The target was a putative salivary secreted protein from Ornithodoros.

Target sequence: MKSLLAIVLLIVVCDAYEEPDSYLGRLEECSSGPEHKFDTLVAPACSGEDCFAFPGGYFHLIFSGKNRGEHYTGVSAWAHIQGIDHPEDAFYYSSGCQDDWTSYPCVAKPNENINGRLAIKFPEGFKKGLTRIILQIDGVGCGMMYIRVGSLSLK

Starting minibinder sequence: MSIIFPLKSFADEKFKGYKVILPTVNEGNILIVLTTAKGKTYIFEVEKDGDRLYAYLVDEDDDEELIASVPAEEDNLEKLIDEVADYVEENL

Modelled complex:
């Protein structure tokens, strides 16, 4: 009895605390997207897994990938951003392919390589702490990453 | 604004031995966040004001110390980063 309870508790704890090894994608967060991940995803605000953003600032991303489908597809970006310790601090990002802060093709041919950039504007009142970004770029890829939002206010 | 992506590679080379993070802020201001192996963090803010670029060291109370300035011309951002790197090597 006691040994079985200890085994069950260990199994439950291990399952509950499985950590992602990278800032790129858990499959459940990308269940409707393409199977493949981004070929590259780079942010000037990151060094390895250490990423930093400010309330009221821009979080820039450069991406590459490929349309692996059989048809032309639209390329569009959207994200869900949420504070881990402050879940009420959540917002959606979306942009067009030719906005001031974005540059990516609007349409991709089958097997076309796609390169682009985008910038997520953080609200000025966004609370500091660990923050999750789920990014989906239709026709390219999907991923999840964690960043830190700093407490430093800028003029 | 488009300058920040080429700048990442330059900054990574200039600040070897640190973790380098270049978040942007309102109006395209750039932060340079340097973290030592012991976990100490330094924050530099690059700001354009008029026809010049300024680099400030920012402390934990958001007080700023002017480190360097250069004319706001295309190639001078890298010169400014070089001056910040010299400051870090000499003082930090």
């Amino acid at each position: 009895m006691k040994s079985l309870l200890a085994i069950v508790l260990l199994i439950v704890v291990c399952d509950a605390y499985e950590e992602p090894d990278s800032y790129l994608g858990r499959l459940e967060e990308c269940s409707s997207g393409p199977e493949h991940k981004f070929d590259t995803l780079v942010a000037p605000a990151c060094s390895g897994e250490d990423c930093f953003a400010f309330p009221g600032g821009y979080f820039h991303l450069i991406f590459s990938g490929k349309n692996r489908g059989e048809h032309y597809t639209g390329v569009s970006a959207w994200a869900h951003i949420q504070g881990i310790d402050h879940p009420e601090d959540a917002f959606y990002y979306s942009s067009g392919c030719q906005d001031d802060w974005t540059s990516y093709p609007c349409v991709a041919k089958p097997n076309e390589n796609i390169n682009g950039r985008l910038a997520i504007k953080f609200p000025e009142g966004f609370k500091k702490g660990l923050t999750r970004i789920i990014l989906q770029i239709d026709g390219v890829g999907c991923g999840m990453m964690y960043i830190r939002v700093g407490s430093l206010s800028l003029k | 604004m488009s300058i920040i992506f080429p700048l990442k590679s330059f900054a990574d080379e200039k600040f070897k031995g640190y973790k380098v993070i270049l978040p942007t802020v309102n109006e395209g201001n750039i932060l340079i966040v340097l973290t030592t192996a012991k976990g100490k963090t330094y924050i530099f803010e690059v700001e354009k004001d008029g026809d010049r670029l300024y680099a400030y060291l920012v402390d934990e109370d958001d007080d700023e110390e002017l480190i360097a300035s250069v004319p706001a011309e295309e190639d001078n951002l890298e010169k400014l980063i070089d001056e910040v790197a010299d400051y870090v090597e000499e003082n930090l």

Every structure and every judgement of binding reported here came from computation rather than experiment.

## Trial 1: N26H/E64Q

When N26H/E64Q was modeled, the complex with the target was greatly destabilized. In the starting design, binder loop residue N26 had grazed target G56, G57, K121 and E124, while binder E64, on strand 5, had no consistent contact. The variant could not be placed reliably on the target, and neither replacement could be blamed individually. The starting design remained the incumbent.

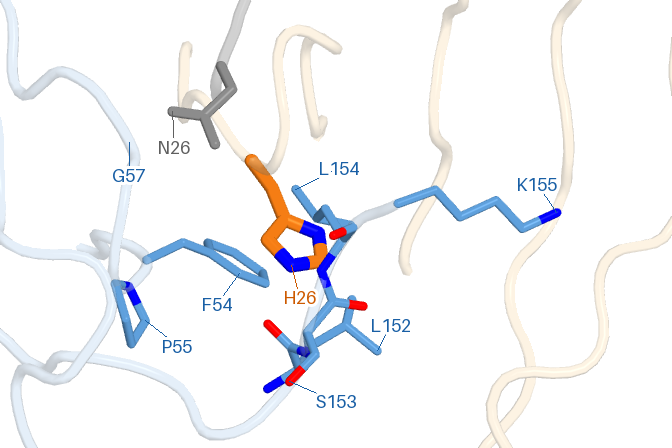
N26H laid onto the earlier pose near target F54, P55 and G57, with the old side chain in gray, the new one in orange and target residues in blue. In every panel, a dashed line is a polar contact in that particular model; only those that persist from model to model count as bonds in the text.

## Trial 2: N26P

Where N26P was made, the binder's predicted affinity climbed sharply. Proline packed against target G56 and G57, which asparagine had only brushed. Glycines leave their backbone exposed, and a ring that also stiffens the binder loop plausibly suited that surface. The pose shifted as well: binder I3 gained contact with target W101 and binder P6 with target P44 and H60, while binder I4 and F5 left target P44 and binder I21 left target D50. This variant became the incumbent.

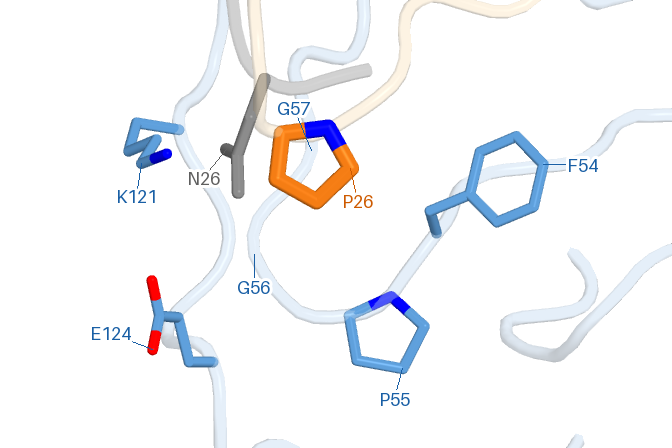
N26P beside target G56, G57, K121 and E124.

## Trial 3: V25A

For V25A, predicted binding persisted essentially unchanged relative to the incumbent. The binder's loop valine had rested on target F54, whereas alanine, in a shifted pose, only skimmed target F54, G57 and Y58. The extra bulk of valine therefore appeared to contribute little. The replacement was not carried forward.

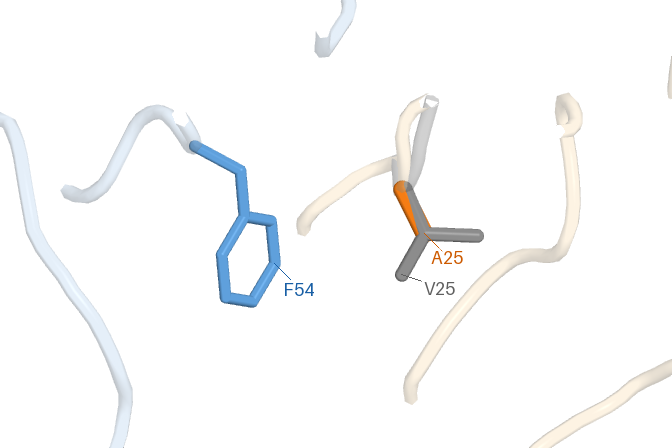
V25A beside target F54.

## Trial 4: T41K/Y42F

When T41K/Y42F was modeled, the complex was stabilized. On binder strand 3, lysine gave up the packing of T41 against target L154, and neither aromatic residue at position 42 engaged the target steadily. In binder helix 1, I4 gained contact with target P44 and H60, and F5 with target P44, while the contacts of binder I3 and P6 lapsed. The local contacts did not explain the gain, and neither replacement was isolated. Both entered the incumbent.

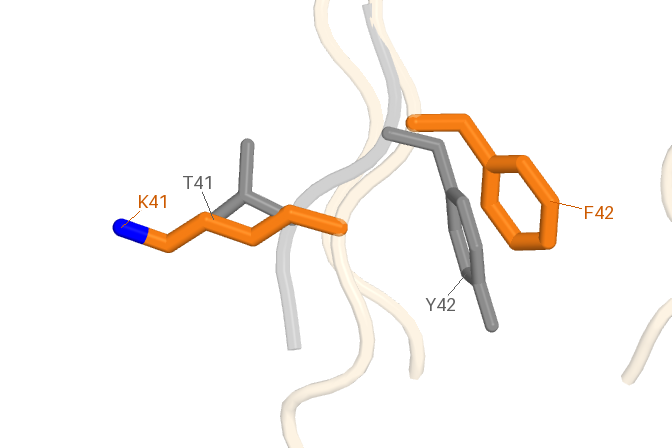
T41K/Y42F, with the old binder laid onto the new pose and no target residue near enough to be drawn.

## Trial 5: T24E/N29D

Where T24E/N29D was made, predicted affinity fell steeply. Binder loop residue T24 had packed against target Y58, formed a backbone-to-backbone hydrogen bond with it, and hydrogen-bonded to target H60. Glutamate touched both residues and still bonded to H60, but the backbone link was gone. Binder loop position 29 had no regular partner before or after, which made that lost link the likelier, though unproven, cause. The incumbent was retained.

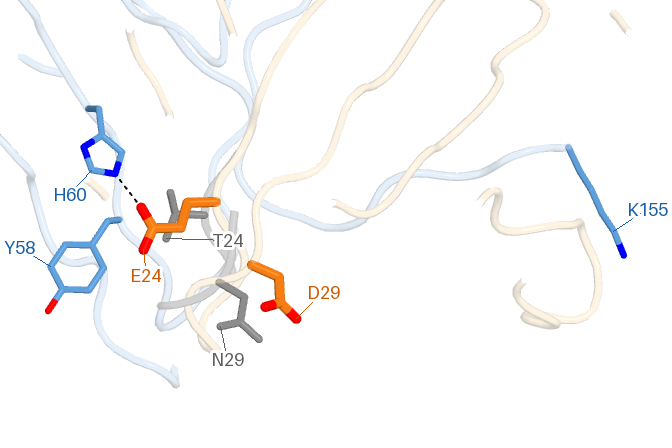
T24E/N29D with target Y58, H60 and K155.

## Trial 6: D12F

For D12F, predicted binding deteriorated severely, and the incumbent stood. Neither side chain at this position in binder helix 1 made a lasting contact with the target, so the contacts offered no explanation.

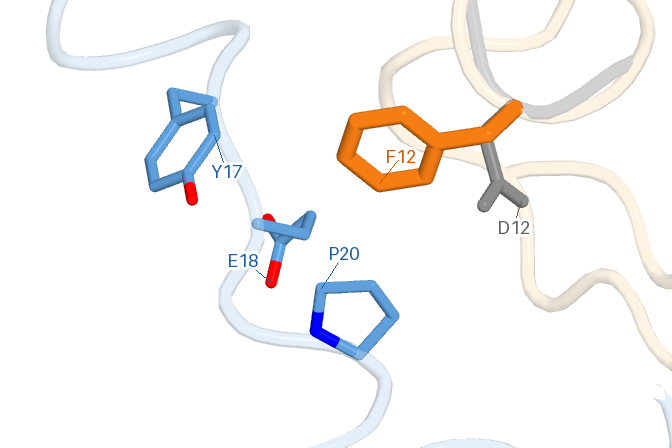
D12F, with the old binder laid onto the new pose, near target Y17, E18 and P20.

## Trial 7: L22I/P26Q

Modeling L22I/P26Q gave a much less stable complex. On binder strand 1, isoleucine preserved the backbone hydrogen bond to target P44 but lost leucine's packing against it. Glutamine at binder position 26 merely brushed target G56, G57 and E124, and binder P23 separated from target F52. Packing thus loosened at several points along one segment, and either replacement could have been responsible. Neither was kept.

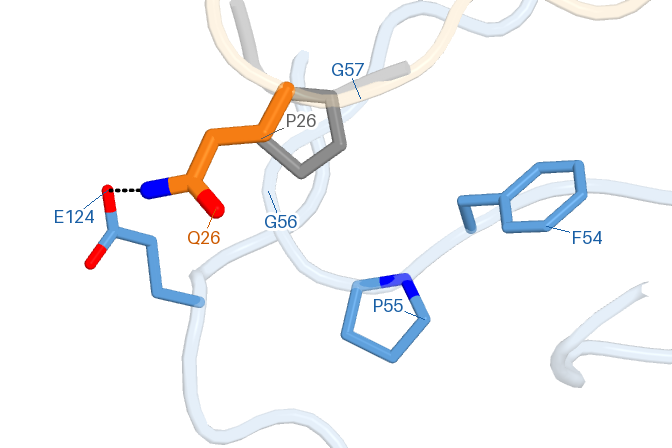
P26Q near target G56, G57 and E124.

## Trial 8: I4A

Where I4A was made, predicted affinity was preserved. In binder helix 1, isoleucine had lain against target P44 and H60, while alanine reached only P44. The contact with H60 from this position seemed dispensable, but the incumbent kept its isoleucine.

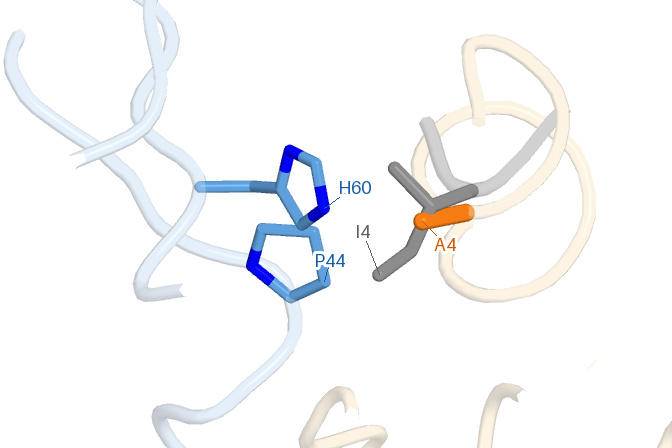
I4A beside target P44 and H60.

## Trial 9: P26Q

For P26Q alone, predicted binding deteriorated sharply relative to the incumbent. Proline had fitted against target G56 and G57, whereas the glutamine variant yielded no trustworthy pose. This replacement was therefore sufficient for a loss of the kind seen in trial 7, leaving the effect of L22I unresolved. Proline was retained.

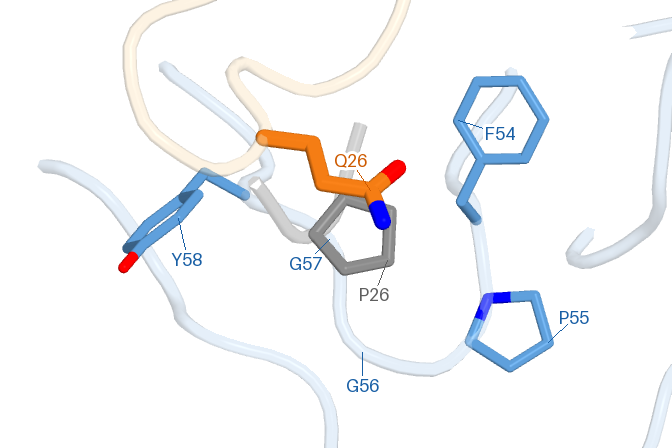
P26Q laid onto the earlier pose, near target F54, G56, G57 and Y58.

## Trial 10: D12E/T24I

When D12E/T24I was modeled, the complex was strongly destabilized. Isoleucine at binder position 24 kept the backbone bond to target Y58 and packed against target Y58 and H60, but lacked a hydroxyl to bond with the histidine. Binder position 12 still had no steady partner. A new hydrogen bond from binder K8 to the backbone of target P44, and packing of binder K19 against target S47, did not compensate. The missing H60 bond was a plausible contributor, although the replacements were confounded. The pair was discarded.

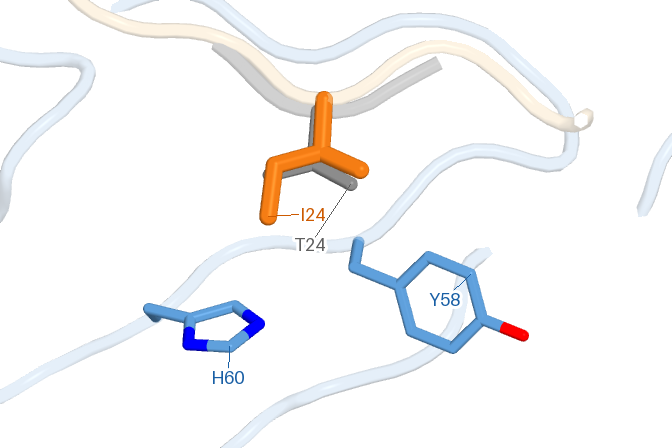
T24I beside target Y58 and H60.

## Trial 11: D62S

Where D62S was made, predicted affinity declined. Aspartate on binder strand 5 had made glancing contact with target S153, and serine had no consistent contact. Elsewhere, binder I3 met target D100 and W101 and binder P6 met target P44, while binder I4 left target P44 and H60 and binder F5 left P44. Whether this rearrangement caused the decline was unclear. The incumbent was unchanged.

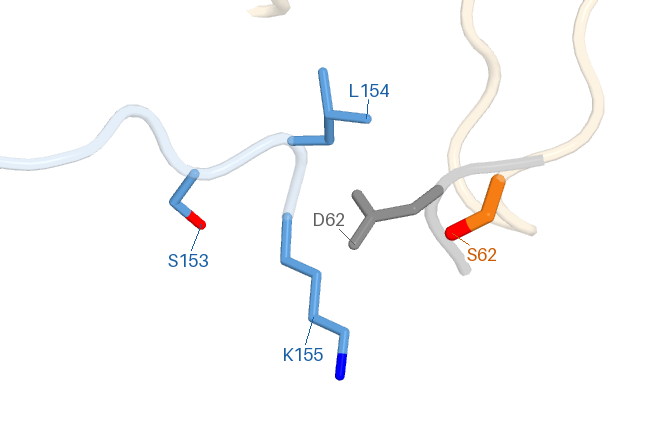
D62S near target S153, L154 and K155.

## Trial 12: K19H/D62Q

For K19H/D62Q, predicted binding stayed at about the incumbent's level. K19, on binder strand 1, had formed a salt bridge with target D50. Histidine instead hydrogen-bonded to that aspartate and packed against it and target S47, while binder Q62 lost the faint contact with target S153. A hydrogen bond could apparently stand in for the charge pair, unless the two replacements had offsetting effects. Neither was adopted.

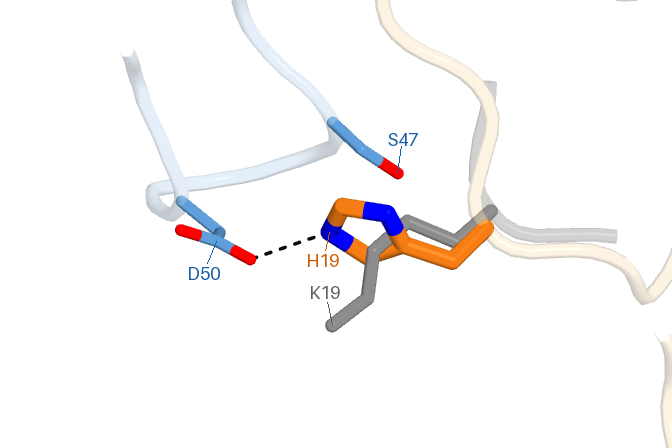
K19H beside target S47 and D50.

## Trial 13: P26S

When P26S was modeled, the complex was severely destabilized. No dependable pose emerged once the binder proline facing target G56 and G57 was removed. Small serine thus fared as poorly as the longer glutamine, suggesting that the ring's shape or its restraint of the loop mattered more than size. The incumbent stood.

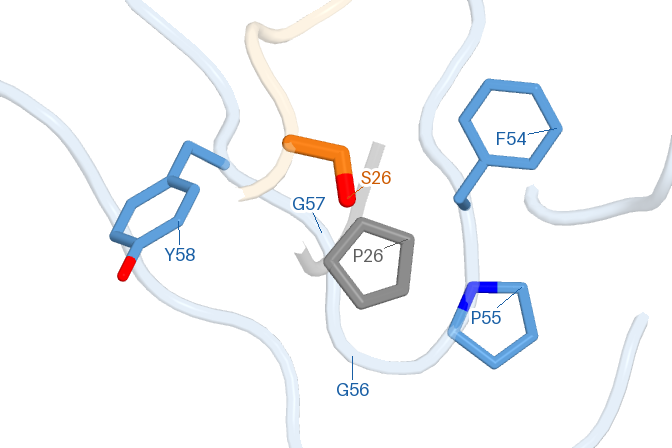
P26S laid onto the earlier pose, near target F54, G56, G57 and Y58.

## Trial 14: G28Y/E64L

With G28Y/E64L, predicted affinity dropped steeply. The binder's loop glycine had scarcely reached target Y58, whereas tyrosine hydrogen-bonded to it and packed against it and target W101. Binder K19 and V33 gained contacts with target S47 and L152, respectively, but binder P26 lost target G57. Binder position 64 remained without a steady contact. Replacing glycine may have strained the loop, although E64L could not be excluded as a cause. Despite its added contacts, the variant was set aside.

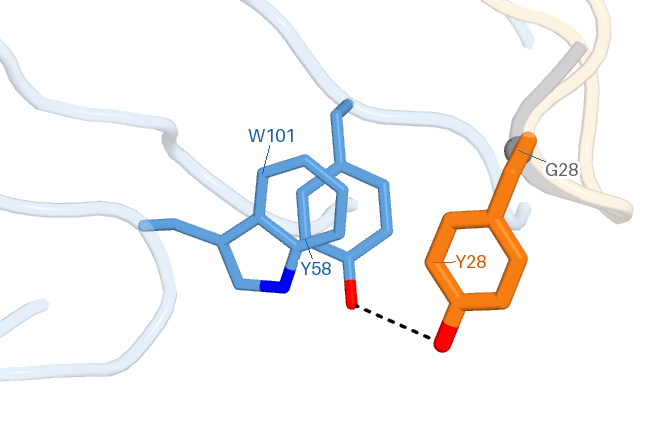
G28Y beside target Y58 and W101.

## Trial 15: D62G

For D62G, predicted binding was about the same as the incumbent's. Glycine lost the marginal contact with target S153, just as serine and glutamine had. That loss was therefore unlikely to account for the decline with D62S. The binder kept D62.

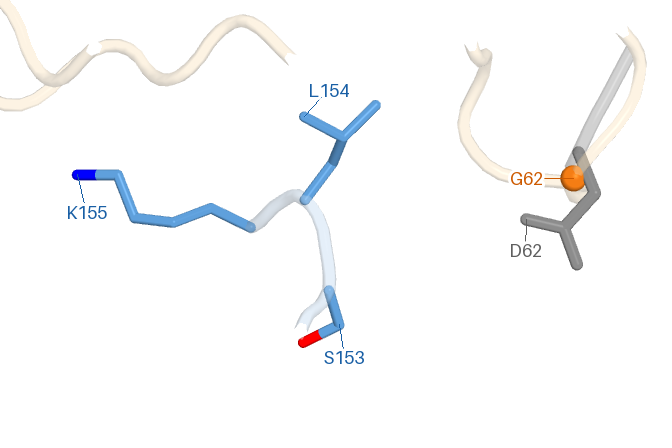
D62G near target S153, L154 and K155.

## Trial 16: T24I

When T24I was modeled alone, the complex was destabilized. Isoleucine again preserved the backbone bond to target Y58 and exchanged the hydrogen bond to target H60 for packing, while binder P26 lost contact with target G57. Both side chains are beta-branched, so threonine's small polar hydroxyl probably made the difference. The loss was milder than in trial 10, hinting that D12E had carried its own cost. Threonine was retained.

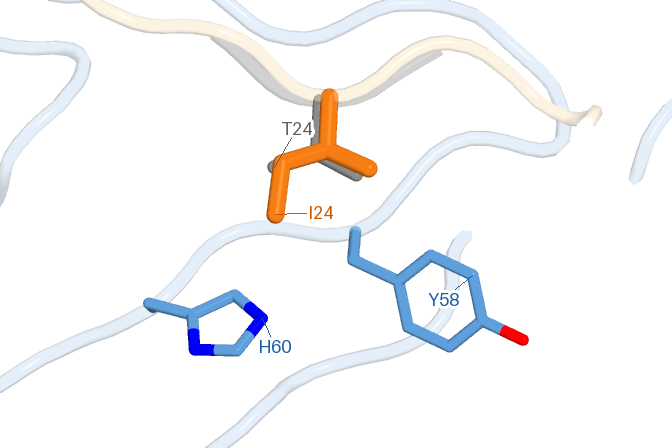
T24I with target Y58 and H60.

## Trial 17: K8F

Where K8F was made, predicted affinity fell sharply. Lysine in binder helix 1 had lain against target P44 and hydrogen-bonded to the backbone of target C46. Phenylalanine packed against target V42, P44 and I62 but could not supply that bond. Binder S2 and E60 also gained contacts with target W101 and K155, respectively. The additional packing apparently did not make up for the polar anchor, and the replacement was rejected.

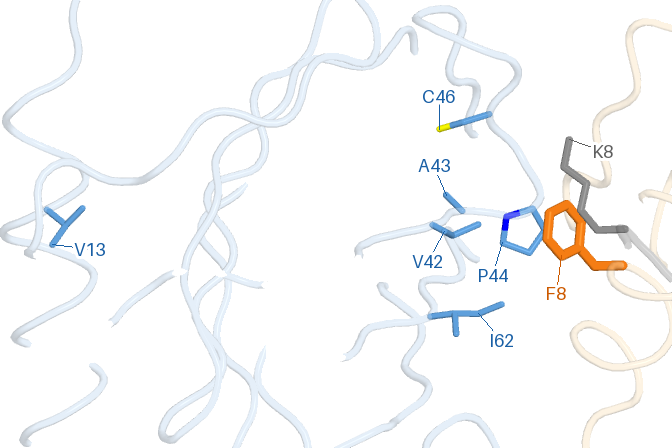
K8F among target V42, P44, C46 and I62.

## The resulting design and the target's preferences

The best design overall carried N26P/T41K/Y42F. It had a confidently modeled interface and was predicted to bind far better than the starting design.

Final sequence: MSIIFPLKSFADEKFKGYKVILPTVPEGNILIVLTTAKGKKFIFEVEKDGDRLYAYLVDEDDDEELIASVPAEEDNLEKLIDEVADYVEENL

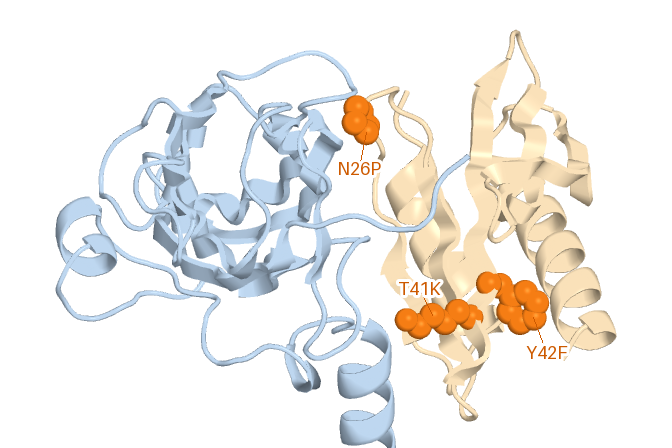
The whole final complex, with the target in pale blue, the binder in pale orange and the N26P/T41K/Y42F side chains as orange spheres.

The predictions favored a binder whose first strand and following loop lay along the target, with binder V20, L22 and T24 making backbone hydrogen bonds to target S47, P44 and Y58, respectively. Nonpolar binder residues I21, P23, V25 and L31 covered target F52 and F54, while binder F5 packed among target P44, H60, L61, I62 and R117. The clearest preferences were for proline at binder position 26 against target G56 and G57, threonine at 24 to bond with both target Y58 and H60, and lysine at 8 to reach the backbone of target C46. Binder position 19 appeared to suit a polar partner for target D50, positions 4 and 25 tolerated alanine, and T41K/Y42F was favored as a pair.

The predictions disfavored the polar side chains tried at binder position 26 and the exchange of hydrogen bonds for nonpolar bulk at 8 or 24. They also counseled caution at binder D12, G28 and E64, and against D62S, although those losses were unexplained or confounded. Added contact alone was a poor guide to predicted affinity.